The binder covered a face of the target, a tail terminator from an unclassified Caudoviricetes phage, formed mainly by β-strands and their adjoining loops. All structures and changes in binding described here were computed, and none was measured.

Target sequence: MTAPTITAIRENTEDATLGVLPYEIEIRGQFEPSVKVVRTMDLETGSMSVSVQTPVADGKPLLSLSAMDQVARRILPGARVLMSSKAHGAVKRRIYAADSH

Starting nanobody (VHH): QVQLVESGGGLVQPGGSLRLSCAASGFLFSFADMNWYRQVPGQGLEWVTSIDSFGATSYADSVKGRFTVSRDNPKSTVSLQMNSLKPEDTGVYYCMADQWYRPGRIHWGQGTQVTVSS

Computed backbone of the complex, before any changes:
């Protein structure tokens, strides 16, 4: 059994709001709507962040920590983890940030 | 420009049912966690139920088995089906949106009154 391969990370401009840009993630060529990814800009400072959420079933997340980090860094190079939260014993959500200008 | 508008409240006898609705706009609804709280007269806010962005639900012990929360992401609505209502369920019910992915992320609706009385 091979690990899931992320085959695309695409902006979803249709659902974007001011300062909030969601992304669509493909795994093995299929859109995976259970993975939630959004880039957020603080409108006062210009600071950027990326938030990633994966479903967790039976203690196992669909995205590993390293896969979550890779998605975040492809959207926001140099991003570092600010926060993590868990569900069912595994990391469900991470928020990543880079320095503002 | 975030808006949450609750509806469906009213007066009902004990044992009766009501269905509350919360219409949302101005934010990325499908990514938000949605919540119902209630304000009982003379008491603080009490958490009632939550439904996260995946549709996973949780309930306060006092409402388990009687209340069912649901969401319709295409219509940007969250609903609360309330069955077997008791006088203790009387209060103002608020919809709350948690945009966990951004600062300043919690928004409240105006509330809808539910009264359970003979």
């Amino acid at each position: 059994m091979t690990a899931p391969t992320i085959t695309a990370i695409r902006e979803n401009t249709e659902d974007a709001t001011l300062g909030v840009l969601p992304y669509e993630i493909e795994i093995r060529g299929q859109f995976e709507p259970s993975v939630k990814v959004v880039r957020t800009m603080d409108l006062e400072t210009g600071s950027m962040s990326v938030s990633v959420q994966t479903p967790v079933a039976d203690g196992k997340p669909l995205l590993s920590l390293s896969a979550m980090d890779q998605v975040a860094r492809r959207i926001l190079p140099g991003a570092r983890v600010l926060m993590s939260s868990k569900a069912h014993g595994a990391v469900k959500r991470r928020i990543y940030a880079a320095d503002s200008h | 420009q975030v808006q949450l508008v609750e509806s469906g409240g009213g007066l009902v006898q004990p044992g009766g049912s009501l269905r509350l609705s919360c219409a949302a706009s101005g934010f990325l609804f499908s990514f938000a966690d949605m919540n119902w709280y209630r304000q009982v007269p003379g008491q603080g806010l009490e958490w009632v139920t939550s439904i996260d962005s995946f549709g996973a639900t949780s309930y306060a012990d006092s409402v388990k088995g009687r209340f069912t929360v649901s969401r319709d992401n295409p219509k940007s609505t969250v609903s609360l089906q309330m069955n077997s209502l008791k006088p203790e369920d009387t209060g103002v019910y608020y919809c709350m949106a948690d945009q966990w992915y951004r600062p300043g992320r919690i928004h409240w609706g105006q509330g809808t009154q539910v009264t359970v009385s003979s």

Residues are numbered sequentially along each chain, not by an antibody scheme. Each trial was made from, and compared with, the baseline, meaning the best design up to that point.

## Trial 1: S30R

The binder's S30, in CDR1, only grazed target K36. With S30R, the modelled complex seemed more loosely bound. The variant could not be placed with confidence, so its contacts were unknown. A positive charge near K36 may have been unfavorable.

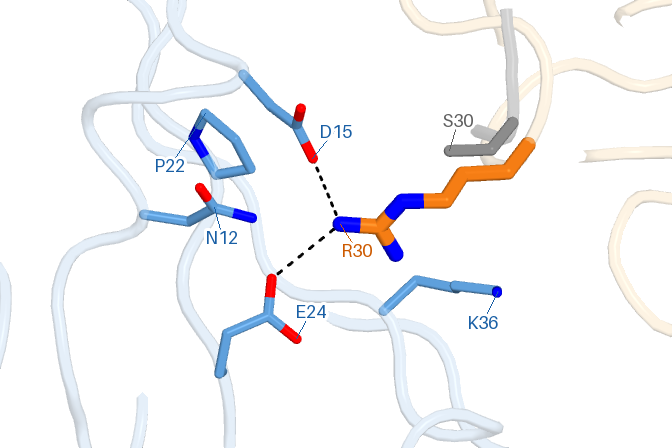
S30R near target D15, E24 and K36, with the old side chain in gray, the new one in orange and target residues in blue. Each close-up shows one of several predicted models, with close polar atoms joined by dashes; the description keeps to bonds found in a majority of the models.

## Trial 2: D33Q

D33, in CDR1, formed a salt bridge with target R93. After D33Q, predicted binding fell far below the baseline. No reliable pose emerged. Glutamine is longer and neutral, so the likely cost was the loss of a well-placed counter-charge to the arginine.

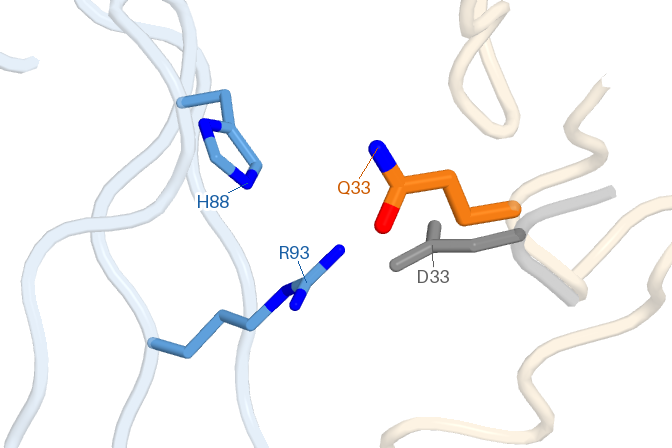
D33Q with target H88 and R93.

## Trial 3: F31L

F31, in CDR1, lay against target P22 and K36. Adding F31L was expected to weaken binding. The variant's position on the target was uncertain. Leucine is also hydrophobic, but probably could not cover the proline and the lysine's hydrocarbon stem as a flat ring did.

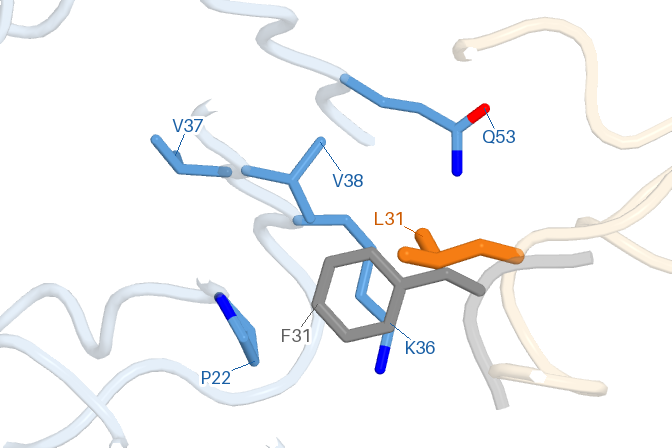
F31L with target P22, K36, V37 and V38.

## Trial 4: S53L

S53, in CDR2, made a hydrogen bond to target Q53. In the model, S53L strongly disfavored complex formation. No dependable binding arrangement was found. Leucine lacks the hydroxyl for that bond and may also have been too bulky for the site.

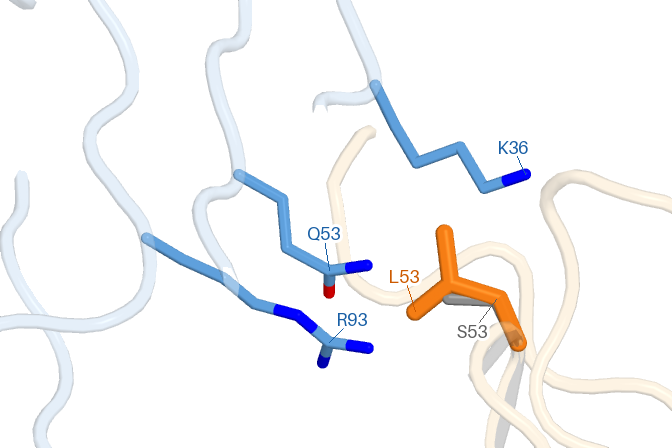
S53L laid onto the baseline pose, with target K36, Q53 and R93.

## Trial 5: L28G

L28, in CDR1, rested on target P22. The L28G variant was predicted to be a worse binder than the baseline. Its pose was unresolved. Glycine removes the hydrophobic side chain and adds backbone flexibility, and either could have loosened the loop's hold.

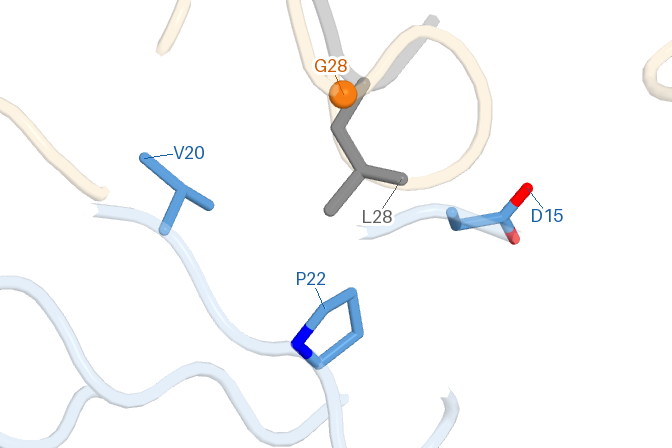
L28G with target D15, V20 and P22.

## Trial 6: Q99E

Q99, in CDR3, had no persistent contact with the target. With Q99E, the modelled complex seemed much more tightly bound, and the variant became the baseline. E99 made no lasting contact either, although the binder's F31 now also reached target V38. The contacts did not explain so large a gain; an indirect effect on loop shape or overall charge was possible.

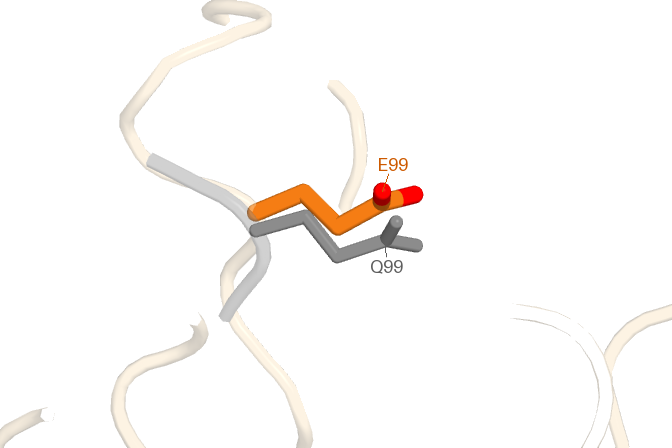
Q99E, with no target residue close enough to be drawn.

## Trial 7: D33H

D33H replaced the CDR1 aspartate that paired with target R93. Computed binding dropped sharply relative to the baseline, and the model settled on no trustworthy pose. Histidine, like glutamine, is larger than aspartate and lacks its negative charge, which again suggested that the salt bridge mattered.

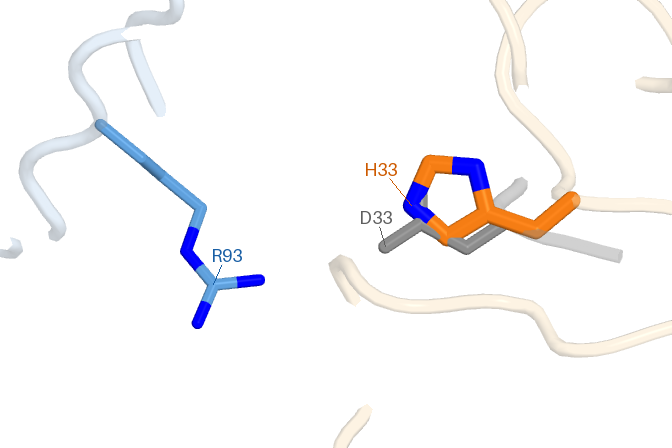
D33H with target R93.

## Trial 8: F54N

F54, in CDR2, packed against target S34, P55 and V91. Adding F54N was expected to tighten binding, and the substitution was carried forward. N54 stayed against S34 and formed a hydrogen bond to its backbone, giving up P55 and V91. At this target loop, a well-aimed polar bond was apparently worth more than the ring's broader packing.

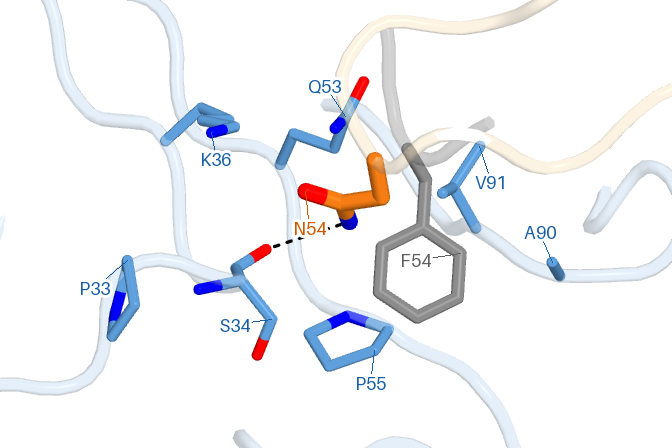
F54N with target S34, P55 and V91.

## Trial 9: L28R and F31D

In CDR1, L28 touched target V20 and P22, while F31 spanned target P22, K36, V37 and V38. Together, L28R and F31D were predicted to disfavor complex formation strongly. The variant had no credible pose. Both substitutions put charges against a largely nonpolar patch, a plausible cause, although their separate shares were unknown.

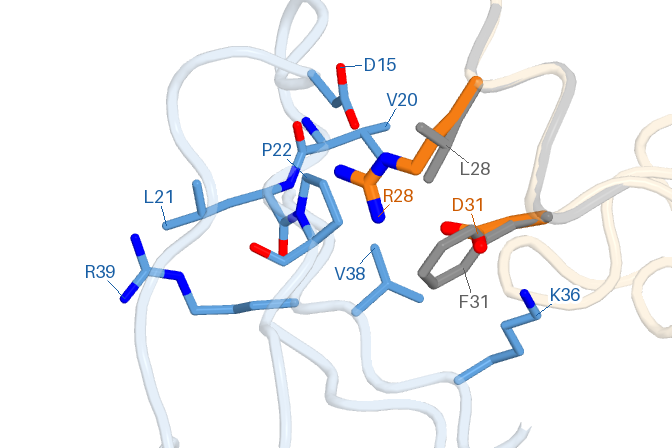
L28R and F31D laid onto the baseline pose, with target V20, P22, K36 and V38.

## Trial 10: S30R and I106K

S30, at the fringe of target K36, and I106, a CDR3 residue without stable target contacts, were replaced together. The S30R/I106K variant was predicted to bind about as well as the baseline and was not kept.

R30 formed salt bridges with target D15 and E24 but sat near the like-charged K36, and K106 did not engage the target. The binder's D52 regained a salt bridge to target K92 that the starting design had made, while its R102 left target V20. Gains and losses may have cancelled. As in trial 1, the new arginine brought no evident net benefit.

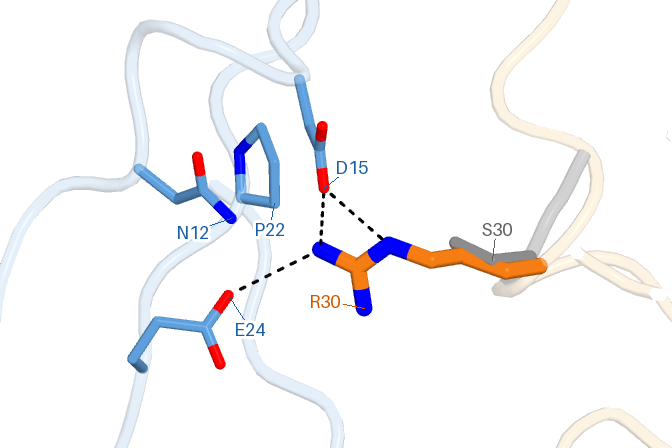
S30R with target N12, D15, P22 and E24.

## Trial 11: A56E and I106K

A56, in CDR2, brushed target A90, and I106 had no regular partner on the target. With A56E and I106K, the modelled complex seemed more tightly bound, and both entered the baseline.

E56 packed against target H88, hydrogen-bonded to it and formed a salt bridge with target K92. The binder's D52 again paired with K92, its R102 lost contact with target T40, and K106 remained unengaged. An acid suited this basic patch and offered the most direct explanation, but neither substitution was tested alone.

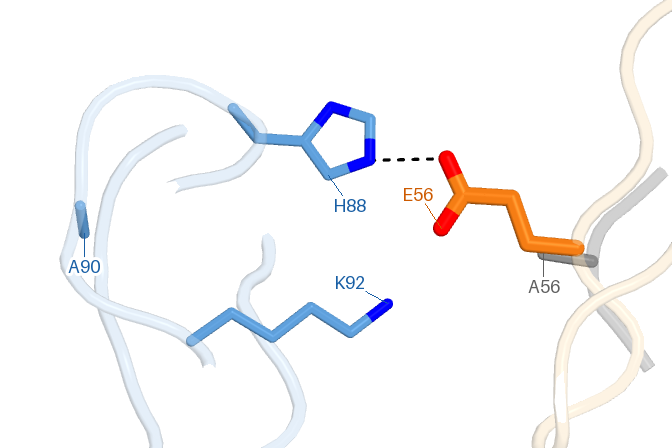
A56E with target H88, A90 and K92.

## Trial 12: Y101D

Y101, in CDR3, lay across target V38 and T40. After Y101D, predicted binding moved steeply downward from the baseline. The variant could not be positioned reliably. A short, charged side chain was probably a poor substitute for a broad ring on this uncharged strand surface.

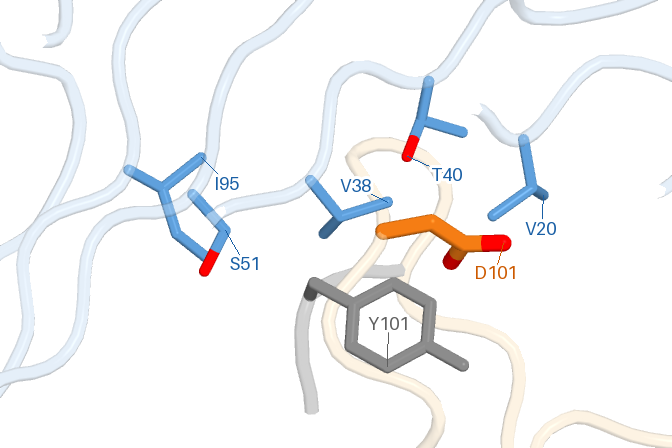
Y101D with target V20, V38 and T40.

## Trial 13: L28F and N54T

L28 sat on target V20 and P22, and N54 bonded to the backbone of target S34. Adding L28F and N54T was expected to make binding much weaker.

F28 contacted target T17 and V20 but not P22, and T54 only skimmed target S34 and Q53. The binder's F31 lost V37, its Y101 lost T40, and its R102 exchanged a hydrogen bond to the backbone of target M41 for one to L18. The larger ring may have displaced the binder, and threonine may have been too short to bond to S34; the trial did not separate these effects.

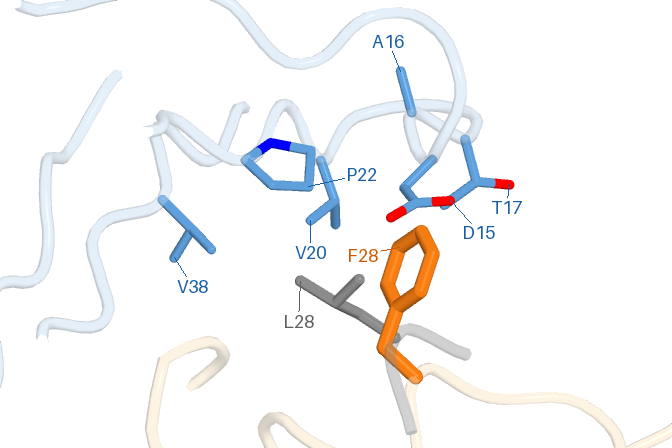
L28F with target T17, V20 and P22.

## Trial 14: E99Q and K106I

Neither E99 nor K106, both in CDR3, was in steady contact with the target. Restoring the starting residues through E99Q and K106I disfavored complex formation in the model. Q99 and I106 likewise made no sustained contacts, leaving the decline unexplained. It agreed with trial 6 but did not establish a role for K106.

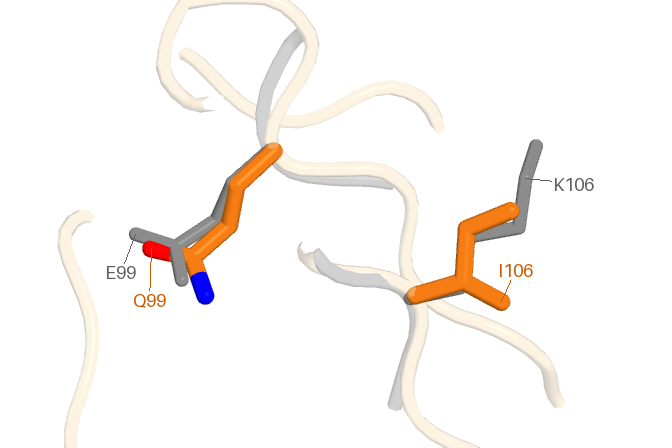
E99Q and K106I, with no target residue close enough to be drawn.

## Trial 15: Y101L

Y101L replaced the CDR3 tyrosine covering target V38 and T40. The variant was predicted to be a far worse binder than the baseline, and its placement was uncertain. Taken with Y101D, this suggested that hydrophobicity alone was insufficient and that the site needed tyrosine's size or flat shape.

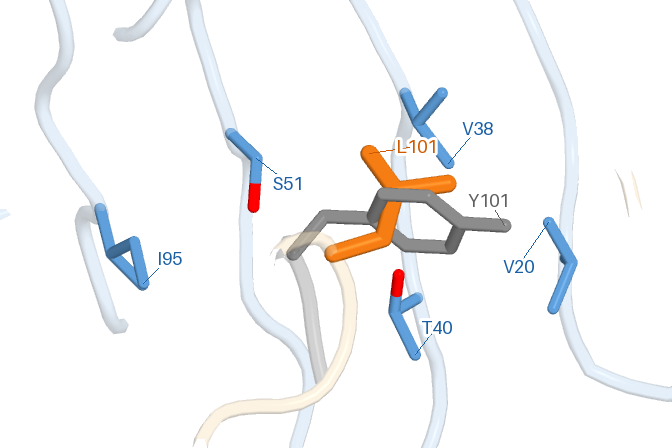
Y101L with target V38, T40 and I95.

## Trial 16: L28N and R102F

L28 packed against target V20 and P22, while R102, in CDR3, touched V20 and hydrogen-bonded to the backbone of target M41. With L28N and R102F, the modelled complex seemed more loosely bound.

N28 bonded to the backbone of target D15 and touched T17, and F102 lay on V20 and T40. The binder's F31 no longer packed against V37, nor its E56 against H88. The new contacts apparently did not compensate for losing the leucine's packing and the M41 bond, although neither substitution could be blamed individually.

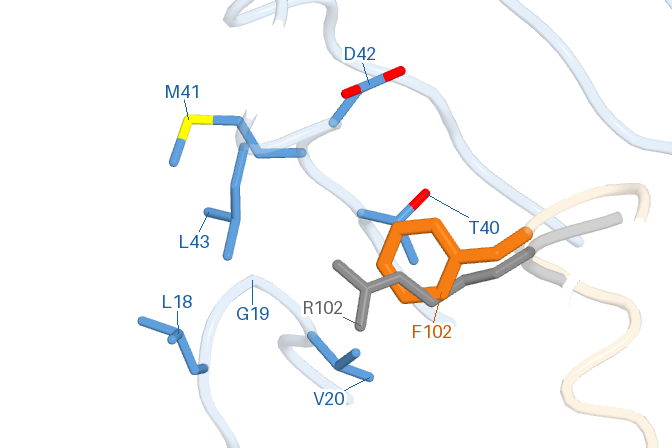
R102F with target V20, T40 and M41.

## Trial 17: D33S

D33S shortened the CDR1 side chain that formed the salt bridge to target R93. Computed binding declined relative to the baseline. S33 kept a hydrogen bond to R93. The binder's R102 gained T40 and a bond to the L18 backbone, but both L28 and R102 left V20, and E56 stopped packing against H88. A small hydroxyl seemed to replace the acid only in part, at less cost than glutamine or histidine had incurred on earlier baselines.

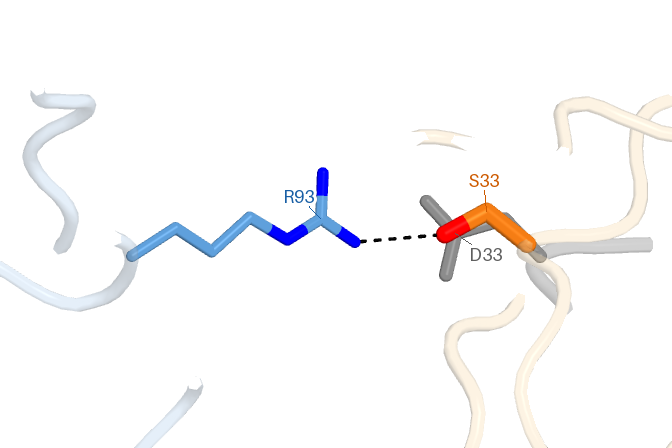
D33S with target R93.

## The best design and the target's preferences

The best design came from trial 11 and carried F54N, A56E, Q99E and I106K. Its interface was modelled with confidence, and it was predicted to bind far better than the starting nanobody.

Final sequence: QVQLVESGGGLVQPGGSLRLSCAASGFLFSFADMNWYRQVPGQGLEWVTSIDSNGETSYADSVKGRFTVSRDNPKSTVSLQMNSLKPEDTGVYYCMADEWYRPGRKHWGQGTQVTVSS

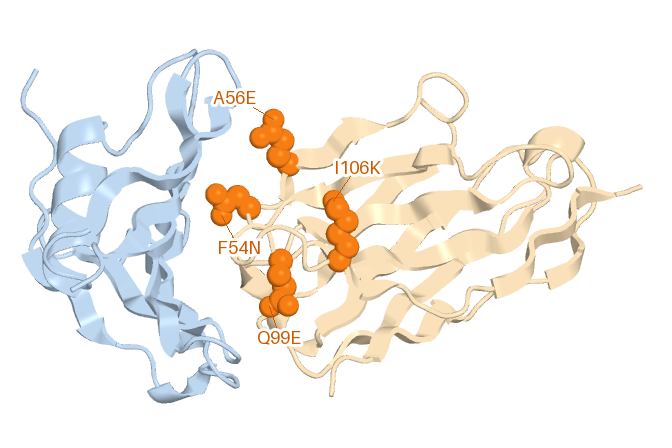
The whole final complex, with the target in pale blue, the binder in pale orange and side chains that differ from the start as orange spheres.

The predictions favored acidic side chains facing the target's basic residues: D33 against R93, and D52 and E56 against K92, with E56 also reaching H88. They favored compact hydrogen-bonding residues in CDR2, namely S53 for target Q53 and N54 for the target S34 backbone. Over target V20, P22 and K36 to T40, they favored leucine at binder position 28 and aromatic rings at 31 and 101. Glutamate at 99 was preferred despite making no steady contact, whereas the value of K106 remained unresolved.

The binder's R102 bonded to the target M41 backbone but was never changed alone. Its W100, against target S51, Q53 and R93, and its P103, against target M83 and I95, completed the interface and, like D52, were never varied.

The predictions argued against removing the acid at 33, placing a bulky nonpolar residue at 53, shrinking the side chains at 28, 31 or 101, and putting charges on the nonpolar patch that those three residues covered.